The target is a TUDOR domain-containing hypervirulence associated protein from Actinomycetes, and the sequence used here may be just one domain of it. The binder, a nanobody, meets it at a site made of several strands and adjoining loops, where acidic side chains lie among hydrophobic patches.

Target sequence: MPRDARGPRRRVSVDAMRKGQKVHWNTSQGRTTGTTVERRTADFTFDGQQFRASDDEPYWIVESEKTGAQAAHKESSLTEA

Starting nanobody: QVQLQESGGGLVQAGGSLRLSCAASGRSISDYSMGWFRKAPGKEREFVAAIIRITGNTYYADSVKGRFAFSRDNAKNTVYLQMNSLKPEDTAVYYCVASSSLSGSVYEPSNYDYWGQGTQVTVSS

Here is the predicted structure of the unmutated complex.
Amino acid sequence: MPRDARGPRRRVSVDAMRKGQKVHWNTSQGRTTGTTVERRTADFTFDGQQFRASDDEPYWIVESEKTGAQAAHKESSLTEA
Amino acid sequence: QVQLQESGGGLVQAGGSLRLSCAASGRSISDYSMGWFRKAPGKEREFVAAIIRITGNTYYADSVKGRFAFSRDNAKNTVYLQMNSLKPEDTAVYYCVASSSLSGSVYEPSNYDYWGQGTQVTVSS
């Protein structure tokens, strides 16, 4: 058991995206605006679908401000509003 | 597997108030996004209000904003719709609804899996 193992450190985006932040993302219906709800850095299930999240590929649950619909999106696909 | 039962409907004068209740059984209301829809004769079902499971955010139809308040009591496994300043246009059968899905618009009736039997609200002018 390596004591000195450097497992992945928790990474914070240079943008420091936070819960409750206003963001944009793209859907097949166009650009959507809403807020970040919860950050996921490990595999998770959302609405019956599996997502493969990691520290290097974090996801956010987001909520549309217009419709209340929630979705999971890669942090890298979100832009600050 | 949640069952929903509405109560509290009735006849009320314009400008009056009513509180609708929706008692749930089988599962906790905290497992669902909850909502209210209404149907008047000759009209399609219309969204009234919703509360989102994870965030607790509330959404209201423009026609009821400022007059209606949606709330829940987890200890009684019941949600409420407080309806104030009622108008004849509010006359309808009111349905309590629940959805375990998070990805759909709150406004779409097809996104709700569970529907109560409805309670009649009649607002006289």

Every structure here, and every gain, loss or tie in binding, is computed rather than measured. Residues are numbered sequentially along each chain, not by an antibody scheme.

The site includes target V37, E38, F46, I61, E63 and G68 to Q70 in strands, and D47 and E65 to T67 in loops. The nanobody's CDR2 (positions 52 to 59 here) gathers around target E63, while its CDR3 (100 to 107) runs past target D47, Q70 and T67. All changes are to the nanobody. Each variant is built on and compared with the template, the best design so far.

The first variant combines Y59->K in CDR2 with S105->G in CDR3. Y59 hydrogen-bonds to target E63 and lies against E63 and G68, while S105 rests on target T67. Predicted affinity decreases sharply, and the complex cannot be modelled with confidence. Lysine might seem a natural partner for glutamate, but it lacks the ring's flat surface, and glycine may loosen CDR3. Either could be responsible.

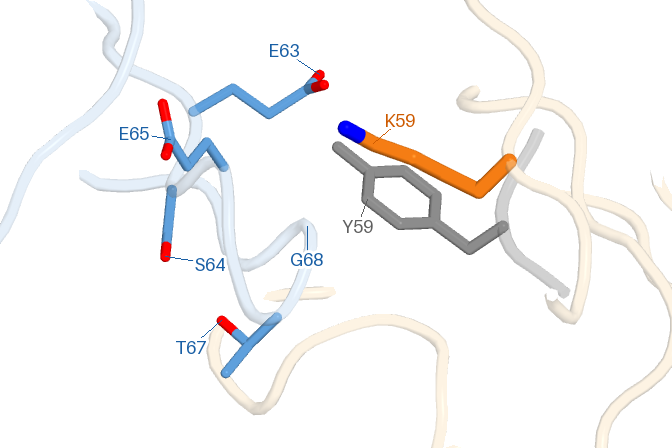
Y59->K near target E63 and G68, with the old side chain in gray, the new one in orange and target residues in blue. Here and below, any dashes link polar atoms that lie close in one sampled model; the description keeps to bonds found in a majority of the models.

Y59->A, again with S105->G, alters the same contacts with target E63, G68 and T67. The modelled interaction gets much weaker, once more without a reliable pose. Since both variants lose the ring and gain the glycine, the two effects cannot be separated.

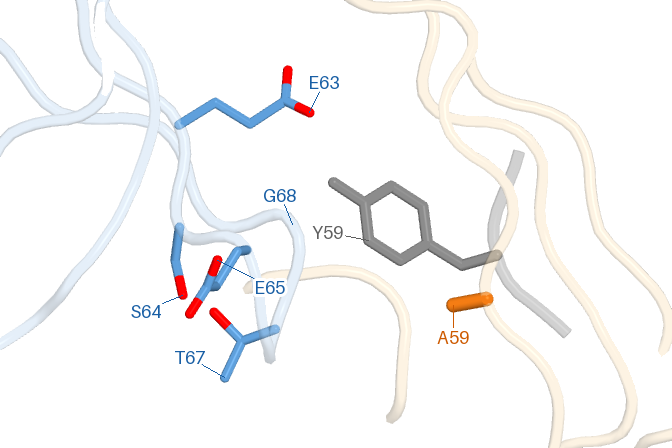
Y59->A beside target E63, S64 and G68.

Y59->F, made alone, removes only the hydroxyl that bonds to target E63. Predicted binding is essentially unchanged. The phenylalanine lies against target E65, T67 and G68, so ring packing appears able to make up for the missing hydrogen bond. The starting design remains the template.

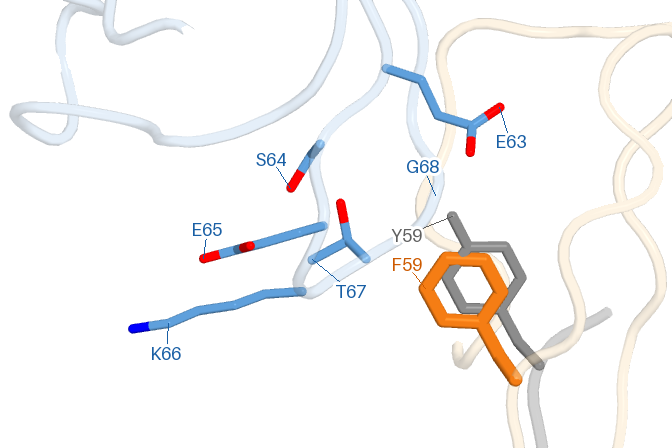
Y59->F with target E63, E65, T67 and G68.

Next come T55->S in CDR2 and G104->T in CDR3. T55 touches target V37 and hydrogen-bonds to E63, while G104 only grazes target T67, G68 and A69. Predicted affinity increases, and both changes enter the template. S55 keeps the old contacts, and T104 remains peripheral. The differences lie nearby: I52, I54 and N57 gain packing against target Q70, V37 and E63 respectively, while S101 loses its bond to target D47 and L102 its packing against Q70. CDR2 may be settling closer, though neither change can be credited alone.

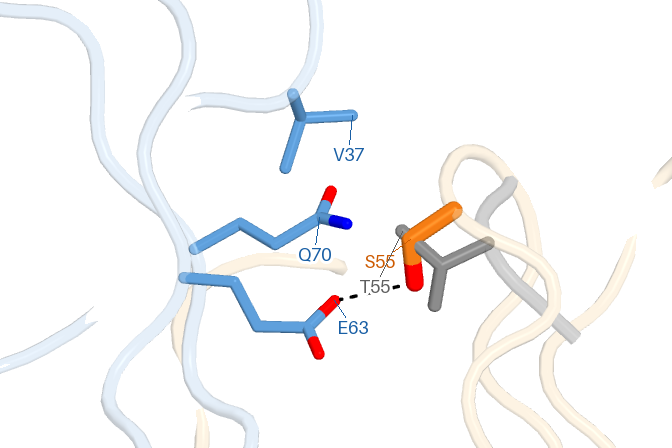
T55->S among target V37, E63 and Q70.

Y59->L is paired with S100->F. In this template Y59 holds target E63 and G68 and also bonds to the backbone of S64, whereas S100 just brushes target D47. Predicted binding is reduced. L59 hardly reaches G68, F100 finds no steady partner, and N57 loses its packing against E63. Leucine seems a poorer substitute for the ring than phenylalanine, although F100 may share the blame.

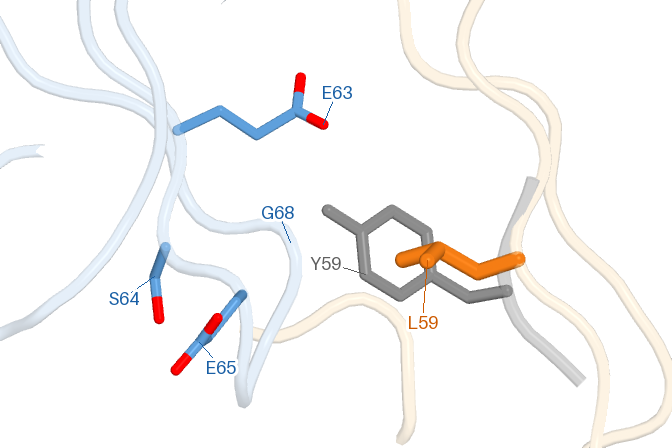
Y59->L near target E63, S64 and G68.

I54->Y replaces a side chain resting on target V37, and S100->E replaces one at the fringe of target D47. The modelled interaction gets weaker. Y54 gives up V37 for a glancing touch of target Q70, and E100 makes no lasting contact. Lost hydrophobic packing is a plausible cause, as is added negative charge near an acidic site.

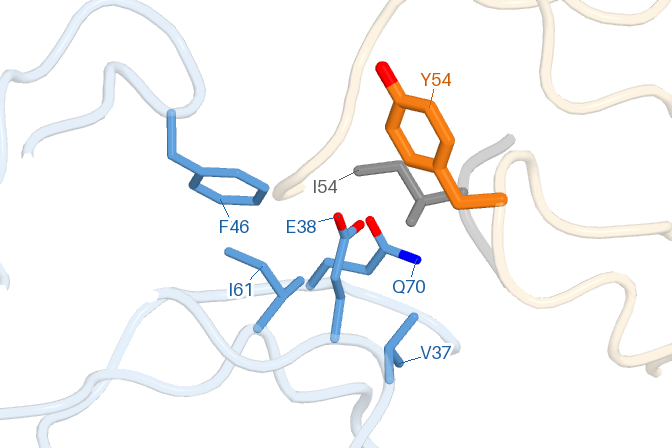
I54->Y with target V37, F46 and Q70.

N57->D alters a residue that both hydrogen-bonds to and presses against target E63. Predicted affinity falls steeply, and no dependable pose emerges. The side chains are almost the same shape, but asparagine's amide can donate a hydrogen bond to a carboxylate. Aspartate normally cannot, and probably repels E63 instead.

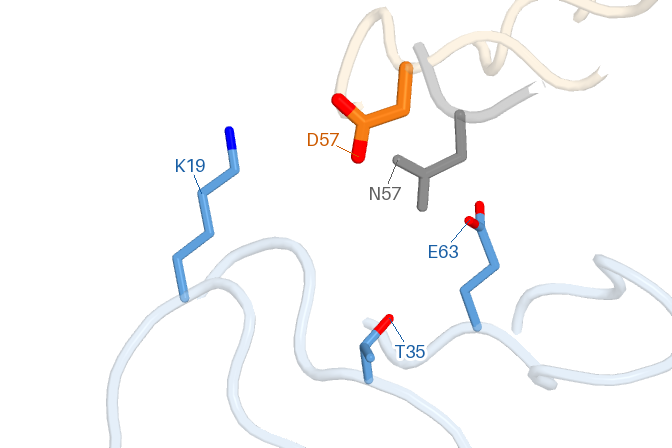
N57->D beside target K19, T35 and E63.

S101->P changes a CDR3 residue that now only skims target D47. Predicted binding stays about the same. Proline skims D47 too, suggesting that this loop conformation tolerates its rigid ring without profiting from it. The template keeps serine.

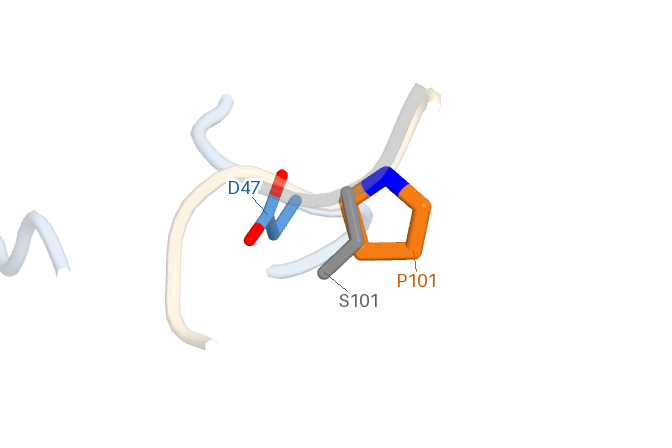
S101->P next to target D47.

S55->I acts on the serine that touches target V37 and bonds to E63. The modelled interaction becomes far weaker. Isoleucine still meets V37 but cannot bond to E63, and neighbouring I54 loses its own V37 contact. Since both serine and threonine serve here, the position seems to need a small side chain with a hydroxyl.

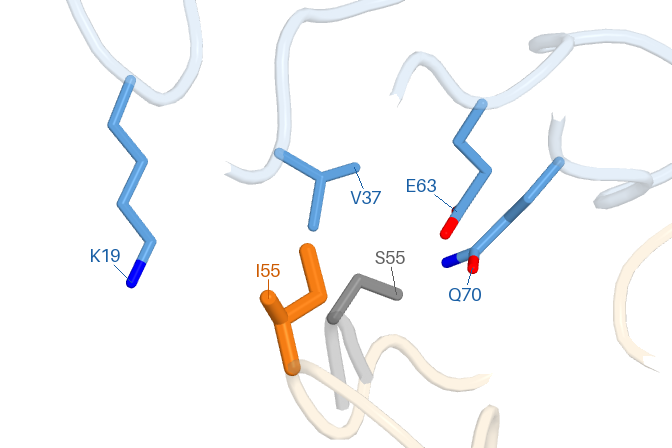
S55->I among target V37, E63 and Q70.

L102->S shrinks a CDR3 side chain lying against target F46, at a position whose backbone bonds to target D47 and Q70. Predicted binding is improved, and S102 joins the template. Serine keeps the backbone bonds and adds a side-chain hydrogen bond and packing with Q70. Around it, R53 forms a salt bridge with D47, S101 regains its bond to D47, and I54 takes up contact with F46. The smaller residue probably lets both loops fit more closely, which shows why giving up a hydrophobic contact can pay.

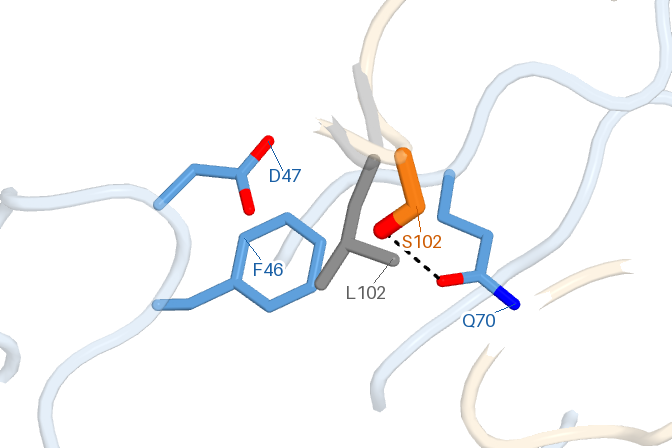
L102->S with target F46, D47 and Q70.

S101->N and S102->K are tried together. S101 bonds to target D47, and S102 to both D47 and Q70. Predicted affinity decreases greatly. K102 reaches target F46 and forms a salt bridge with D47, but R53 loses its own bridge, the side-chain bond to Q70 disappears, and N101 scarcely touches D47. The new charge pair seems merely to replace an existing one, while other bonds are sacrificed.

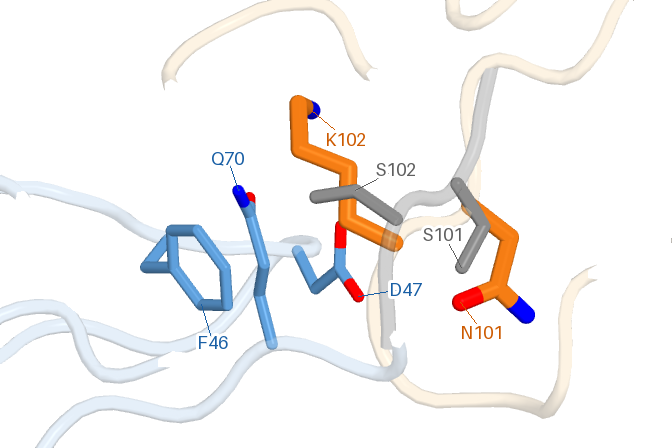
S102->K and S101->N near target F46, D47 and Q70.

The next variant carries R53->A and S103->E. R53 pairs with target D47 and bonds through its backbone to Q70, while S103 holds D47 through both backbone and side chain. Predicted binding is severely reduced. A53 has no steady contact, and E103, though it lies against target F46 and keeps its backbone bond, brings a negative charge close to D47. Removing a positive charge while adding a negative one probably makes this region inhospitable to the aspartate.

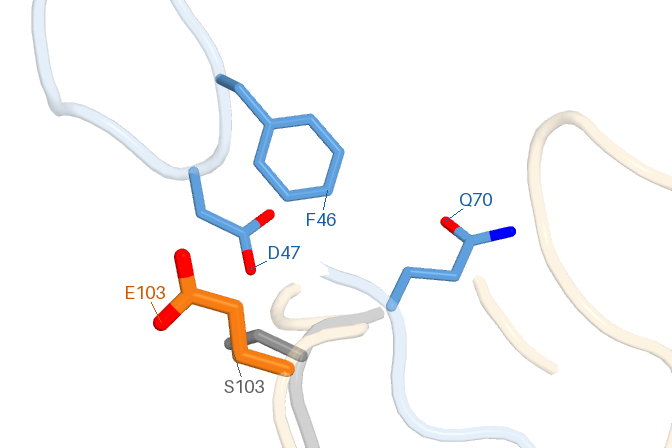
S103->E beside target F46, D47 and Q70.

Y59->W enlarges the ring at target E63 and G68, and S102->K again replaces the serine bonded to target D47 and Q70. The modelled interaction gets much weaker. W59 still bonds to E63 and spreads over target E65 to G68, and K102 bridges to D47. However, R53 loses its links to D47 and Q70, and N57 its packing against E63. The recurring loss of the R53 bridge casts suspicion on the lysine, but tryptophan's effect is not isolated.

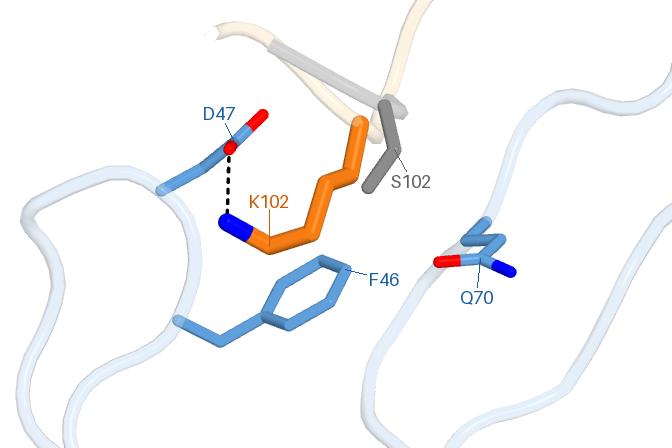
S102->K with target F46, D47 and Q70.

I54->F and S102->Y put rings in place of the isoleucine touching target V37 and F46 and the serine bonded to target D47 and Q70. There is a large decrease in predicted affinity. Both rings meet F46, but position 54 loses V37, and R53, S101 and position 102 all lose their bonds to D47. The likely problem is too much bulk around F46, crowding out the polar network.

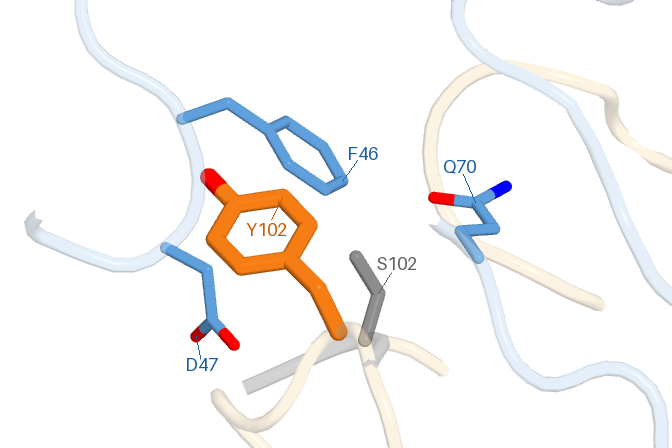
S102->Y near target F46, D47 and Q70.

R53->D reverses the charge of the residue that bridges to target D47 and bonds through its backbone to Q70. Predicted binding is greatly reduced, and the model finds no convincing arrangement of the complex. Repulsion between the new aspartate and D47 is the simplest explanation.

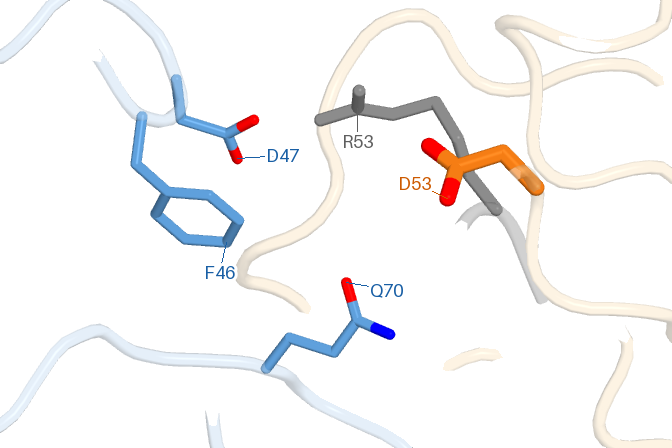
R53->D laid onto the template's pose, with target F46, D47 and Q70.

I54->L reshapes the side chain on target V37 and F46, while S102->G removes the one bonded to target Q70. Predicted affinity shows no clear change, so the template stands. L54 makes only light contacts, and G102 retains the backbone bonds to target D47 and Q70. Y107 also gains a bond to the backbone of target K66. Unless the changes offset each other, smallness and backbone bonding seem to matter more at 102 than the hydroxyl does.

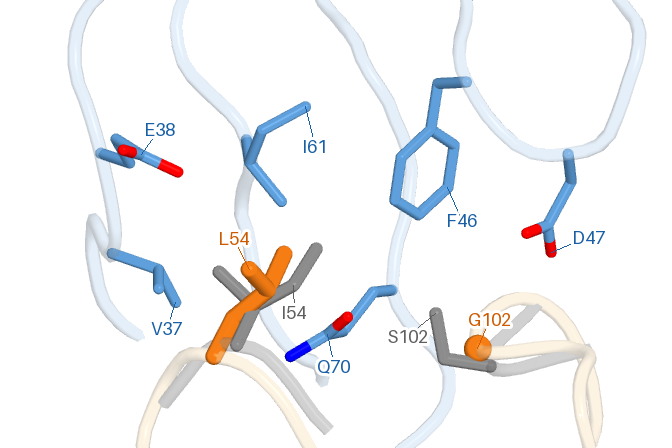
S102->G and I54->L among target V37, E38, F46, D47, I61 and Q70.

R53->Y puts a neutral ring in place of the arginine linked to target D47 and Q70. The modelled interaction gets weaker. Y53 has no stable partner, and both S102 and S103 lose their backbone bonds to D47. Beyond supplying charge, arginine may help keep CDR3 aligned with that residue.

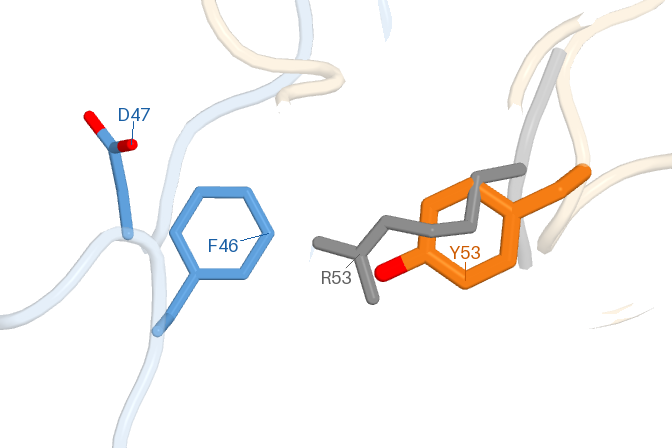
R53->Y beside target F46 and D47.

S103->L replaces the serine that grips target D47 with both backbone and hydroxyl. Predicted affinity decreases. Leucine leaves D47 and only brushes target A69. S101 also loses its bond to D47, S102 its backbone pairing with target Q70, and I54 its contact with F46. Despite new contacts from V106 and Y107, the loop appears to slip without this small polar anchor.

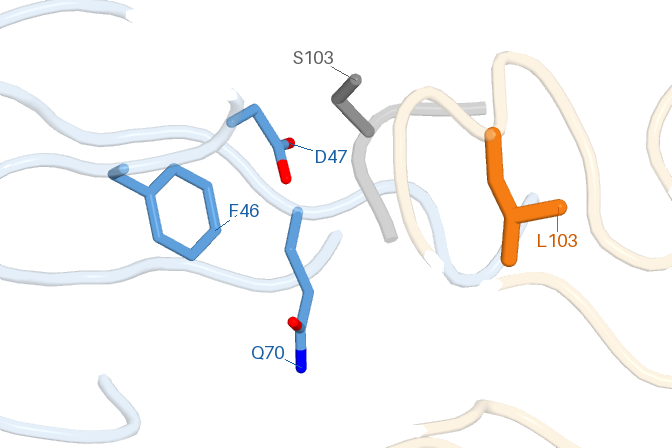
S103->L with target F46, D47 and Q70.

I52->T is combined with I54->L. I52 lies against target E63 and Q70, and I54 against target V37 and F46. Predicted binding is improved, making this variant the template. T52 stays against E63 and adds a hydrogen bond to it, L54 shifts to target E38, and S102 gains contact with F46. R53 loses its salt bridge with D47, so that bridge is evidently not indispensable. The extra donor to E63 is a plausible source of the gain, but neither change is tested alone.

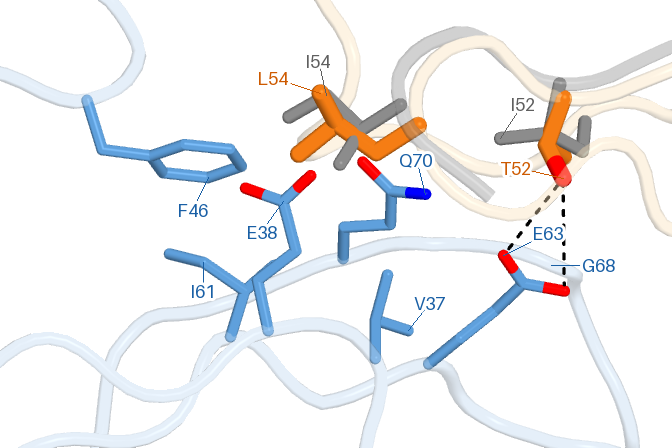
I52->T and I54->L among target V37, E38, F46, E63 and Q70.

This is the best design overall, carrying I52->T, I54->L, T55->S, L102->S and G104->T. Its predicted affinity is far higher than that of the starting nanobody, and its interface is modelled with confidence.

Final nanobody: QVQLQESGGGLVQAGGSLRLSCAASGRSISDYSMGWFRKAPGKEREFVAAITRLSGNTYYADSVKGRFAFSRDNAKNTVYLQMNSLKPEDTAVYYCVASSSSSTSVYEPSNYDYWGQGTQVTVSS

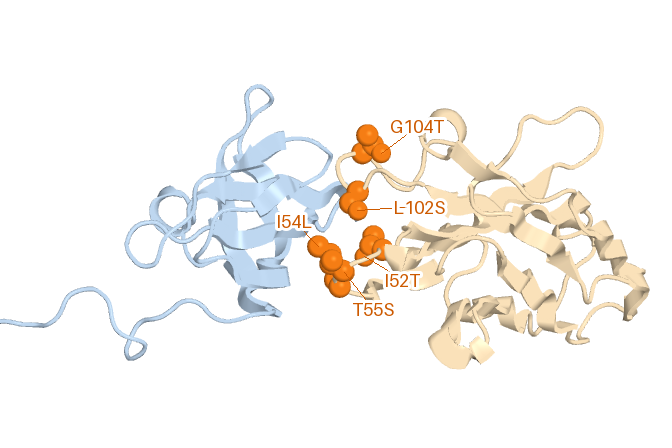
The final complex, with the target in pale blue, the nanobody in pale orange and side chains that differ from the start as orange spheres.

The predictions favor a binder that surrounds the target's two key carboxylates with hydrogen-bond donors. Target E63 is held by nanobody T52, S55, N57 and Y59, with small polar side chains preferred at 55 and 57 and a ring, tyrosine or phenylalanine, at 59. Target D47 is held by nanobody positions 101 to 103, where 103 favors serine and 102 should stay small, its backbone paired with target Q70. Nanobody V106 and Y107 complete the interface at target T67 and G68.

Position 54 does best with an aliphatic side chain near target V37 and E38, and position 53 with arginine, even though its salt bridge comes and goes. The predictions argue against acidic residues facing E63 or D47, hydrophobic replacements for the hydroxyls at 55 and 103, and long or aromatic side chains crowding target F46.